Designing a minibinder against RaiA

The target was the ribosome-associated translation inhibitor RaiA from a Dependentiae bacterium.

Target sequence: MQKRIVYKGMESTPVLEEFANKHLEKVEKLLDPQRTPIVIDLVLENAAVHSHHKVTLSLKTPEYNLIASHEGPEMYQEIDRVTDKMVREIRRAKERLDSIHKGKNDN

Starting binder: MSASEELIEILKEVLQVIDIFDEDILERIKKLIAKYITEAAKSEKNPGFKIILEKFPVMVLSSKDKEELAKILREVIEKLEENQ

Modelled complex:
Amino acid sequence: MQKRIVYKGMESTPVLEEFANKHLEKVEKLLDPQRTPIVIDLVLENAAVHSHHKVTLSLKTPEYNLIASHEGPEMYQEIDRVTDKMVREIRRAKERLDSIHKGKNDN
Amino acid sequence: MSASEELIEILKEVLQVIDIFDEDILERIKKLIAKYITEAAKSEKNPGFKIILEKFPVMVLSSKDKEELAKILREVIEKLEENQ
Repeated sequence: MQKRIVYKGMESTPVLEEFANKHLEKVEKLLDPQRTPIVIDLVLENAAVHSHHKVTLSLKTPEYNLIASHEGPEMYQEIDRVTDKMVREIRRAKERLDSIHKGKNDN
Repeated sequence: MSASEELIEILKEVLQVIDIFDEDILERIKKLIAKYITEAAKSEKNPGFKIILEKFPVMVLSSKDKEELAKILREVIEKLEENQ
């Protein structure tokens, strides 16, 4: 499993890194660790001109190729919101895969 | 930036966002803070201030909720700023 946190236009802090890592663990718990490669990228971006934060979370596995993003005025809230979006996307993707495995068409 | 200034910034960042921490994150952050204060105390050359700093890690780890933790962190910041 490869997890990476990328900081653009900002520096990491120990607090931000710990908070971000804890949120990535929520995504990891939904994954089959045997279905490799697993690549999770979290991009934290501060647009210095507008004091605006963008958070992008991408998940690539043999089963999933998902991306979630959110932007707003508070980095920690954006991380939380993006993580919730990704969790919902994973659950939706799991339901589609379960339908395929049971012989149903995913129309 | 000095070690004291870095610690002050870390504590201020925690205080700014403490309301959004869930219980699991809060416990991880307490351990992180206690570690940073302990290291600051180990490197502190003023014996009187060292004794003051050494009291805080246990207080941080033993805090029962966000309100108590926030009060402790504000006190640590005050002591660090007085000693700069």

Every structure and effect described here was computed rather than measured.

The first mutant changed binder Ile20 to Arg and Arg28 to Lys, and scoring suggested poorer binding. Arg20, in helix 1, kept isoleucine's contacts with target Phe19, Tyr76 and Gln77 and added a salt bridge to Glu74. In helix 2, however, the shorter Lys28 lost arginine's bridges to target Glu18 and Glu25. Binder Asp22 also let go of target Lys26, and binder Leu32 of target Val15. These losses probably outweighed the gain.

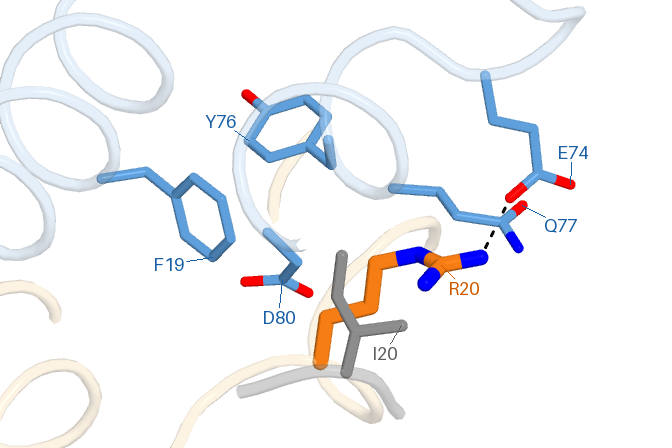
Ile20 to Arg near target Phe19, Glu74, Tyr76 and Gln77, with the old side chain gray, the new one orange and the target blue. Dashes in these pictures mark polar contacts in a single prediction; the description keeps to bonds found in a majority of the models.

With Glu13 to Asp, Ile20 to Gln and Arg28 to Leu, predicted binding suffered badly. The binder could not be placed reliably, so the new contacts were unknown. Its Glu13, in helix 1, had hydrogen-bonded to target Thr13 and Tyr76, which a shorter acid might not reach, and leucine could not replace the salt bridges of Arg28.

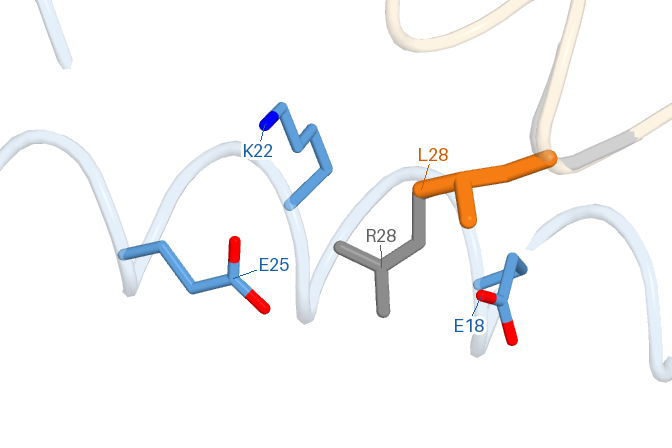
Arg28 to Leu, overlaid on the earlier pose, with target Glu18, Lys22 and Glu25.

The mutant combining Ala3 to Pro, Ile10 to Val and Ile25 to Leu was predicted to perform worse than the current lead, still the starting design. Binder position 3 made no lasting contact, and position 10 only grazed the target. Leu25, in helix 2, stayed against target Phe19 and Lys22 but traded His23 for Glu18, while binder Asp22 lost its bridge to target Lys26. Altered branching may have shifted the fit.

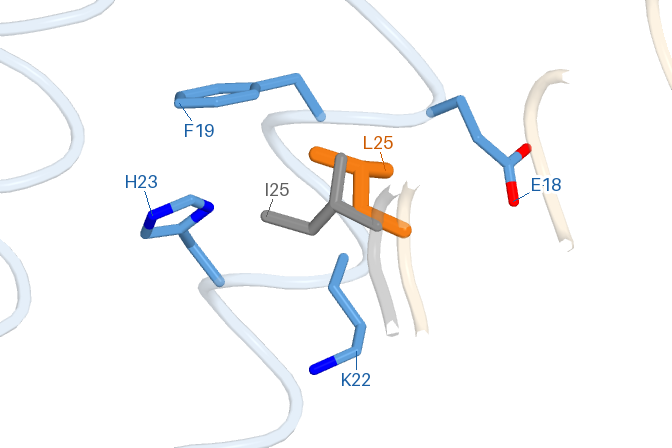
Ile25 to Leu among target Glu18, Phe19, Lys22 and His23.

Gln16 to Asn, Val17 to Thr and Ile25 to Tyr gave, by the model's reckoning, a far weaker binder, with no dependable placement. Binder Gln16 had no regular partner, but Val17 in helix 1 had rested on target Tyr76. Threonine made that nonpolar contact more polar, and tyrosine may have been too bulky beside target Phe19.

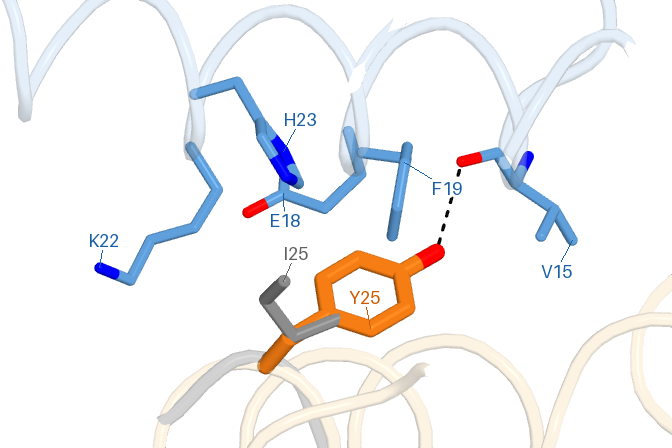
Ile25 to Tyr with target Val15, Glu18, Phe19, Lys22 and His23.

Scoring Asp24 to Glu with Pro57 to Arg suggested better binding. Binder Asp24, in helix 2, had merely leaned on target Lys22, whereas the longer glutamate also formed a salt bridge with it. Binder Ile10 settled against target Val15 too. Position 57 made no steady contact, though removing a proline might have stabilized helix 3, so either mutation could have helped. This mutant became the current lead.

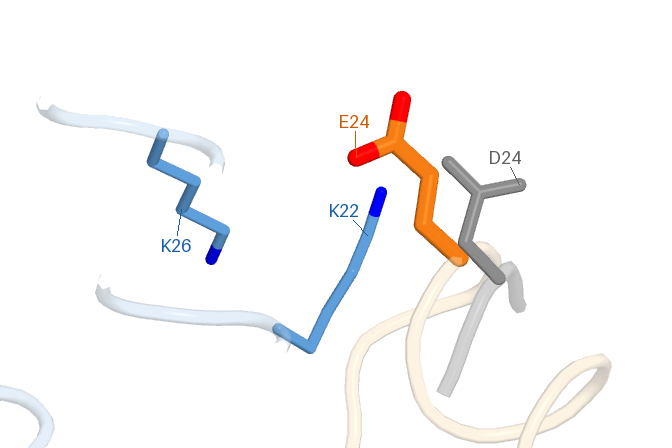
Asp24 to Glu beside target Lys22 and Lys26.

For Ile10 to Tyr with Val17 to Leu, predicted binding fell sharply, and the complex was too uncertain to interpret. Binder Ile10 had fitted against target Pro14 and Val15, and binder Val17 against target Tyr76. Both replacements were larger and may have crowded helix 1 off the surface.

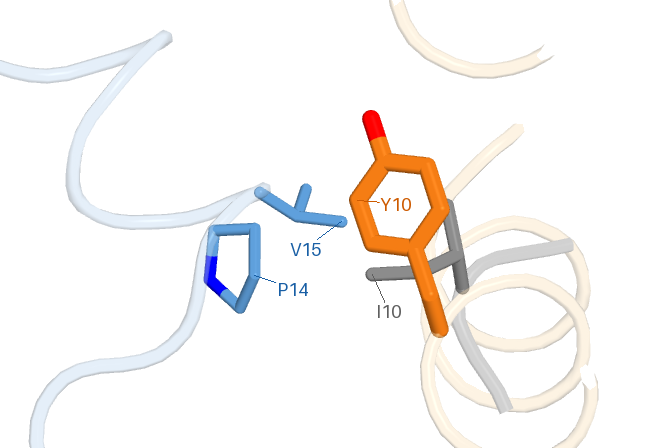
Ile10 to Tyr next to target Pro14 and Val15.

A mutant with Val17 to Leu, Arg28 to Lys and Leu32 to Met was predicted to perform far worse than the current lead, again without a trustworthy pose. Binder Leu32 in helix 2 had covered target Pro14 and Val15. Methionine could not be judged there, since both accompanying mutations had already appeared in weaker-scoring mutants.

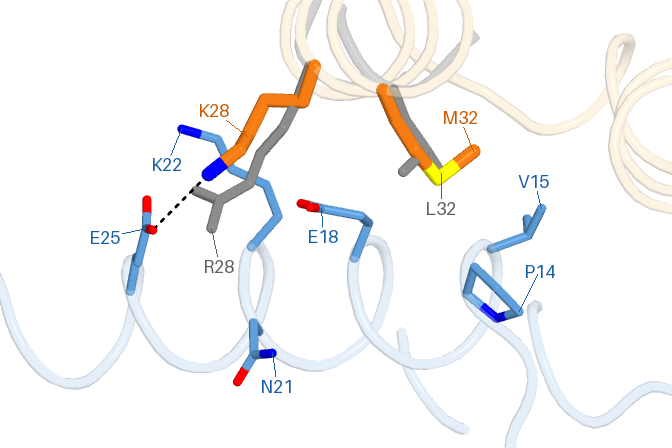
Arg28 to Lys and Leu32 to Met facing target Pro14, Val15, Glu18, Lys22 and Glu25.

By the model's reckoning, Val17 to Pro with Ile25 to Leu made a weaker binder. Pro17 still touched target Tyr76, and Leu25 again swapped target His23 for Glu18. Binder Asp22 gained a bridge to target Lys22, but binder Arg28 lost target Glu18 and binder Leu32 lost target Val15. Proline, lacking a backbone hydrogen-bond donor, may also have distorted helix 1.

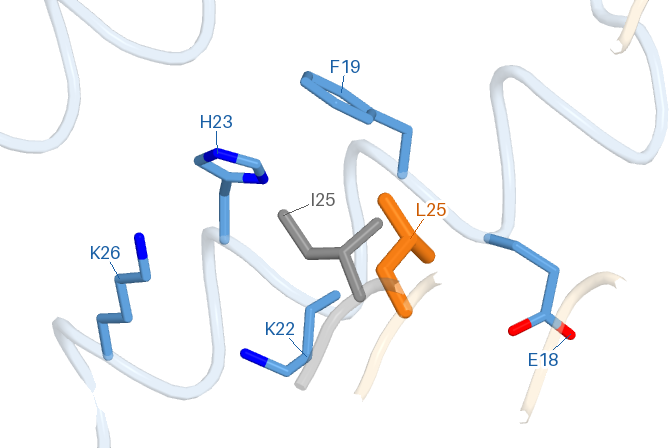
Ile25 to Leu with target Glu18, Phe19, Lys22, His23 and Lys26.

Scoring Val17 to Pro with Tyr36 to Phe suggested poorer binding. Pro17 kept target Tyr76, and Phe36, in helix 2, kept target Pro14 despite lacking the hydroxyl. Binder Ile29 picked up target Val15, while binder Arg28 packed less closely with target Glu18. These small shifts did not clearly explain the result, although the recurring proline was a suspect.

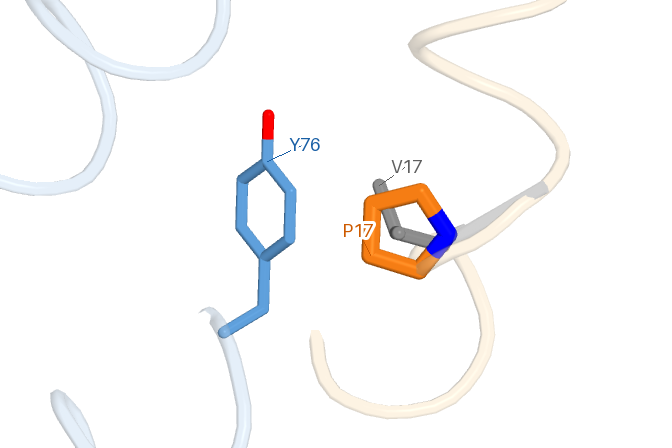
Val17 to Pro against target Tyr76.

With Ile20 to Val, Phe21 to Leu and Ile29 to Glu, predicted binding suffered heavily and no clear pose emerged. Binder Ile20 and the loop residue Phe21 had both touched target Phe19, and smaller side chains offered it less cover. Binder Ile29, in helix 2, had lain against target Glu18, which would probably repel another glutamate.

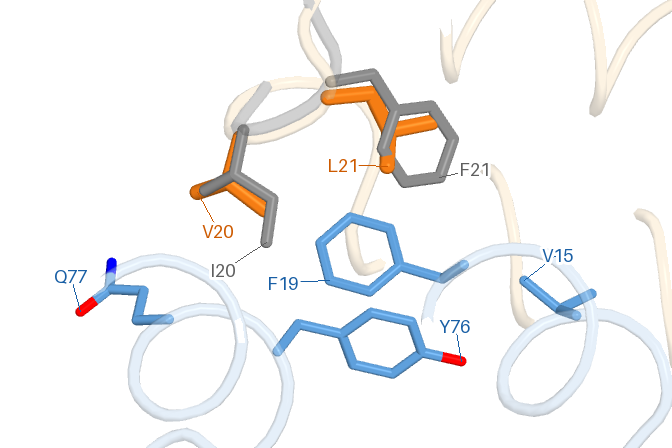
Ile20 to Val and Phe21 to Leu, overlaid on the earlier pose, with target Val15, Phe19, Tyr76 and Gln77.

The mutant carrying Glu24 to Asp, Ile25 to Tyr and Ile29 to Tyr was predicted to fall far below the current lead, and its position on the target was unresolved. It restored the short acid that had not bridged to target Lys22, and introduced rigid rings where isoleucines had met target Glu18 and Phe19. Crowding was a plausible cause.

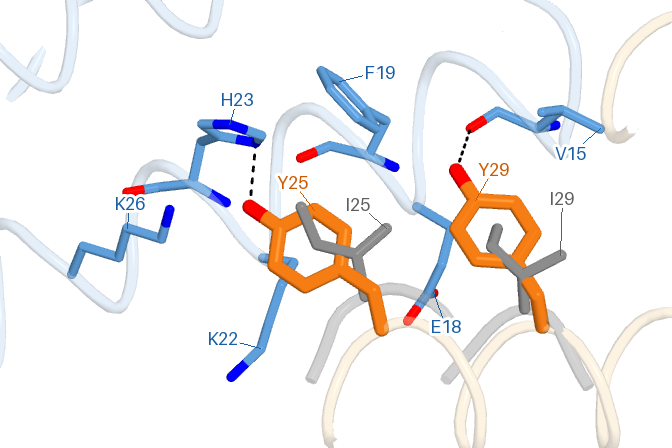
Ile25 to Tyr and Ile29 to Tyr around target Val15, Glu18, Phe19 and Lys22.

Glu13 to Leu with Arg28 to Met gave a much weaker binder by the model's reckoning, with no credible placement. Nonpolar side chains could supply neither the hydrogen bonds to target Thr13 and Tyr76 nor the salt bridges to target Glu18 and Glu25. Such specific pairings may have held the helices in register.

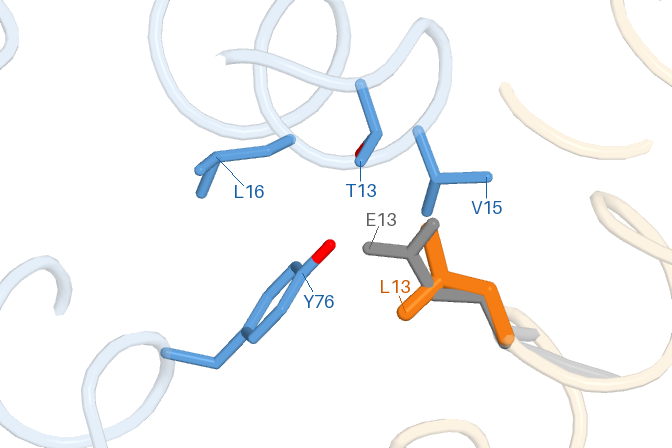
Glu13 to Leu, overlaid on the earlier pose, with target Thr13, Val15, Leu16 and Tyr76.

Scoring Ile25 to Met, Ile29 to Met and Glu39 to Met together suggested better binding. Met25 kept target Phe19 and Lys22 while releasing His23. Met29 reached target Val15 and Phe19 as well as Glu18, isoleucine's partner, and Met39 made no lasting contact. The bridge to target Lys22 passed from binder Glu24 to Asp22. Flexible, unbranched methionine probably filled this nonpolar patch better, though no mutation was tested alone. All three were carried into the new current lead.

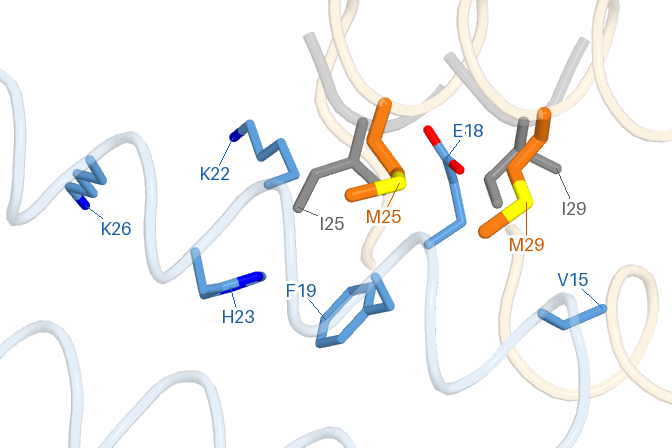
Ile25 to Met and Ile29 to Met with target Val15, Glu18, Phe19, Lys22 and His23.

For Ile20 to Phe with Phe21 to Met, predicted binding declined. Phe20 added target Glu74 and Gln77 to the existing contacts with Phe19 and Tyr76, but Met21 no longer held target Phe19. Broader contact at one position apparently did not compensate for losing the neighboring aromatic pairing.

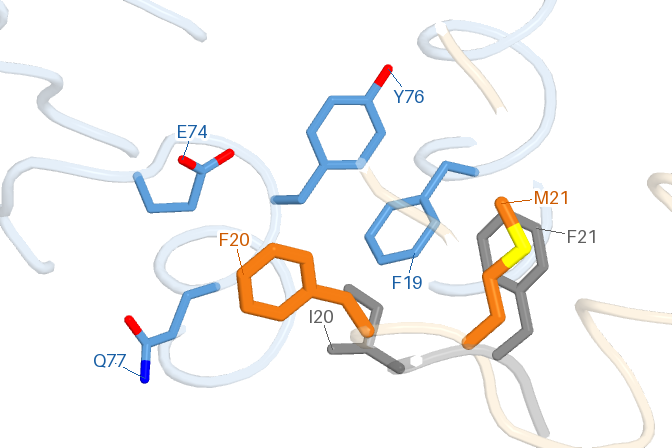
Ile20 to Phe and Phe21 to Met near target Phe19, Glu74, Tyr76 and Gln77.

The mutant with Glu13 to Asp and Ile20 to Thr was predicted to perform far worse than the current lead. Asp13 still touched target Val15 but lost the hydrogen bonds to Thr13 and Tyr76, so charge alone seemed insufficient without glutamate's reach. The small, polar Thr20 left target Tyr76 and only brushed Phe19.

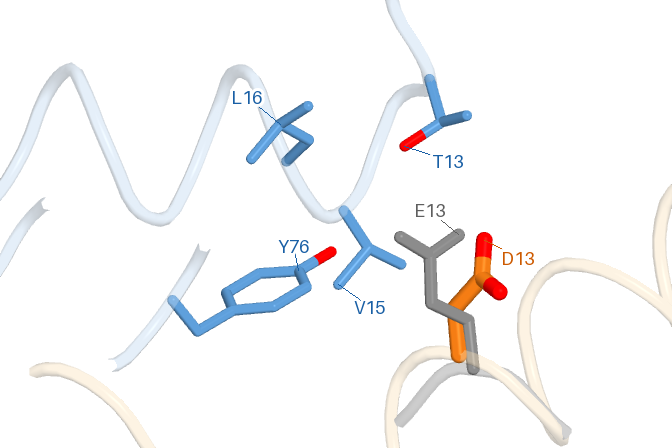
Glu13 to Asp with target Thr13, Val15, Leu16 and Tyr76.

By the model's reckoning, Ile10 to Val with Phe21 to Leu produced a weaker binder. Val10 retained target Pro14 but fell short of Val15, while Leu21 still met target Phe19 without an aromatic ring. Both mutations trimmed nonpolar surface, which probably loosened the fit.

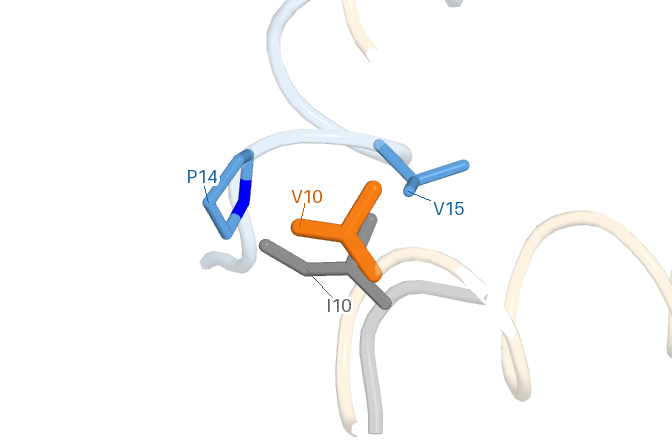
Ile10 to Val beside target Pro14 and Val15.

Scoring Glu54 to Arg with Met59 to Gln suggested essentially unchanged binding. Both binder positions lay in helix 3 and had no consistent target partner before or after, which fitted the lack of effect. The current lead was retained.

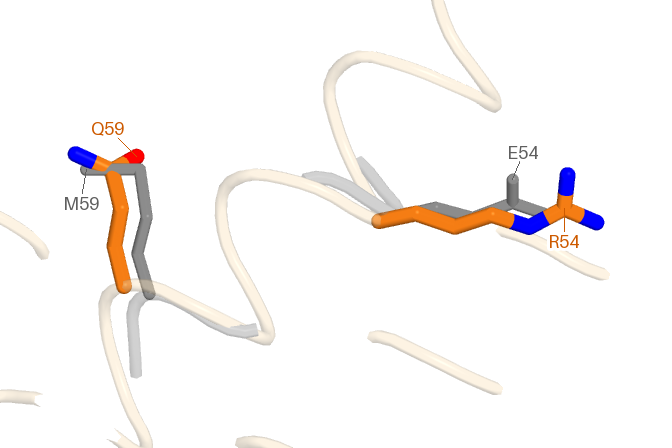
Glu54 to Arg and Met59 to Gln, with no target residue near enough to draw.

The best design carried Asp24 to Glu, Ile25 to Met, Ile29 to Met, Glu39 to Met and Pro57 to Arg. It was predicted to bind far better than the start, with a confidently modelled interface.

Final binder: MSASEELIEILKEVLQVIDIFDEEMLERMKKLIAKYITMAAKSEKNPGFKIILEKFRVMVLSSKDKEELAKILREVIEKLEENQ

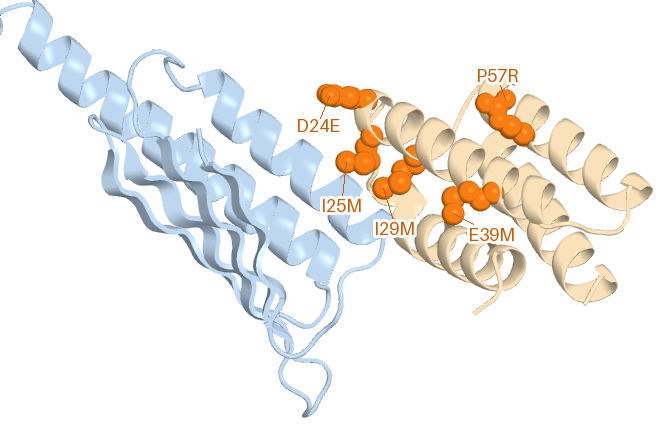
The final complex, with the target pale blue, the binder pale orange and side chains differing from the start as orange spheres.

Because mutations always came in groups, preferences at single positions remained inferences. The predictions favored close nonpolar cover of the target's helical face: binder Ile10, Val14, Leu32 and Tyr36 around target Pro14 and Val15, binder Val17 and Ile20 on target Tyr76, and binder Ile20, aromatic Phe21 and flexible Met25 and Met29 around target Phe19. They also favored polar side chains with enough reach, namely binder Glu13 for target Thr13 and Tyr76 and binder Arg28 for target Glu18 and Glu25, plus acids at binder positions 22 and 24 near target Lys22.

The changes to avoid, on these predictions, were shortening or neutralizing binder Glu13 or Arg28, replacing Val17 or Ile20, shrinking Ile10 or Phe21, putting tyrosine at positions 10, 25 or 29, and placing an acid at position 29 opposite target Glu18.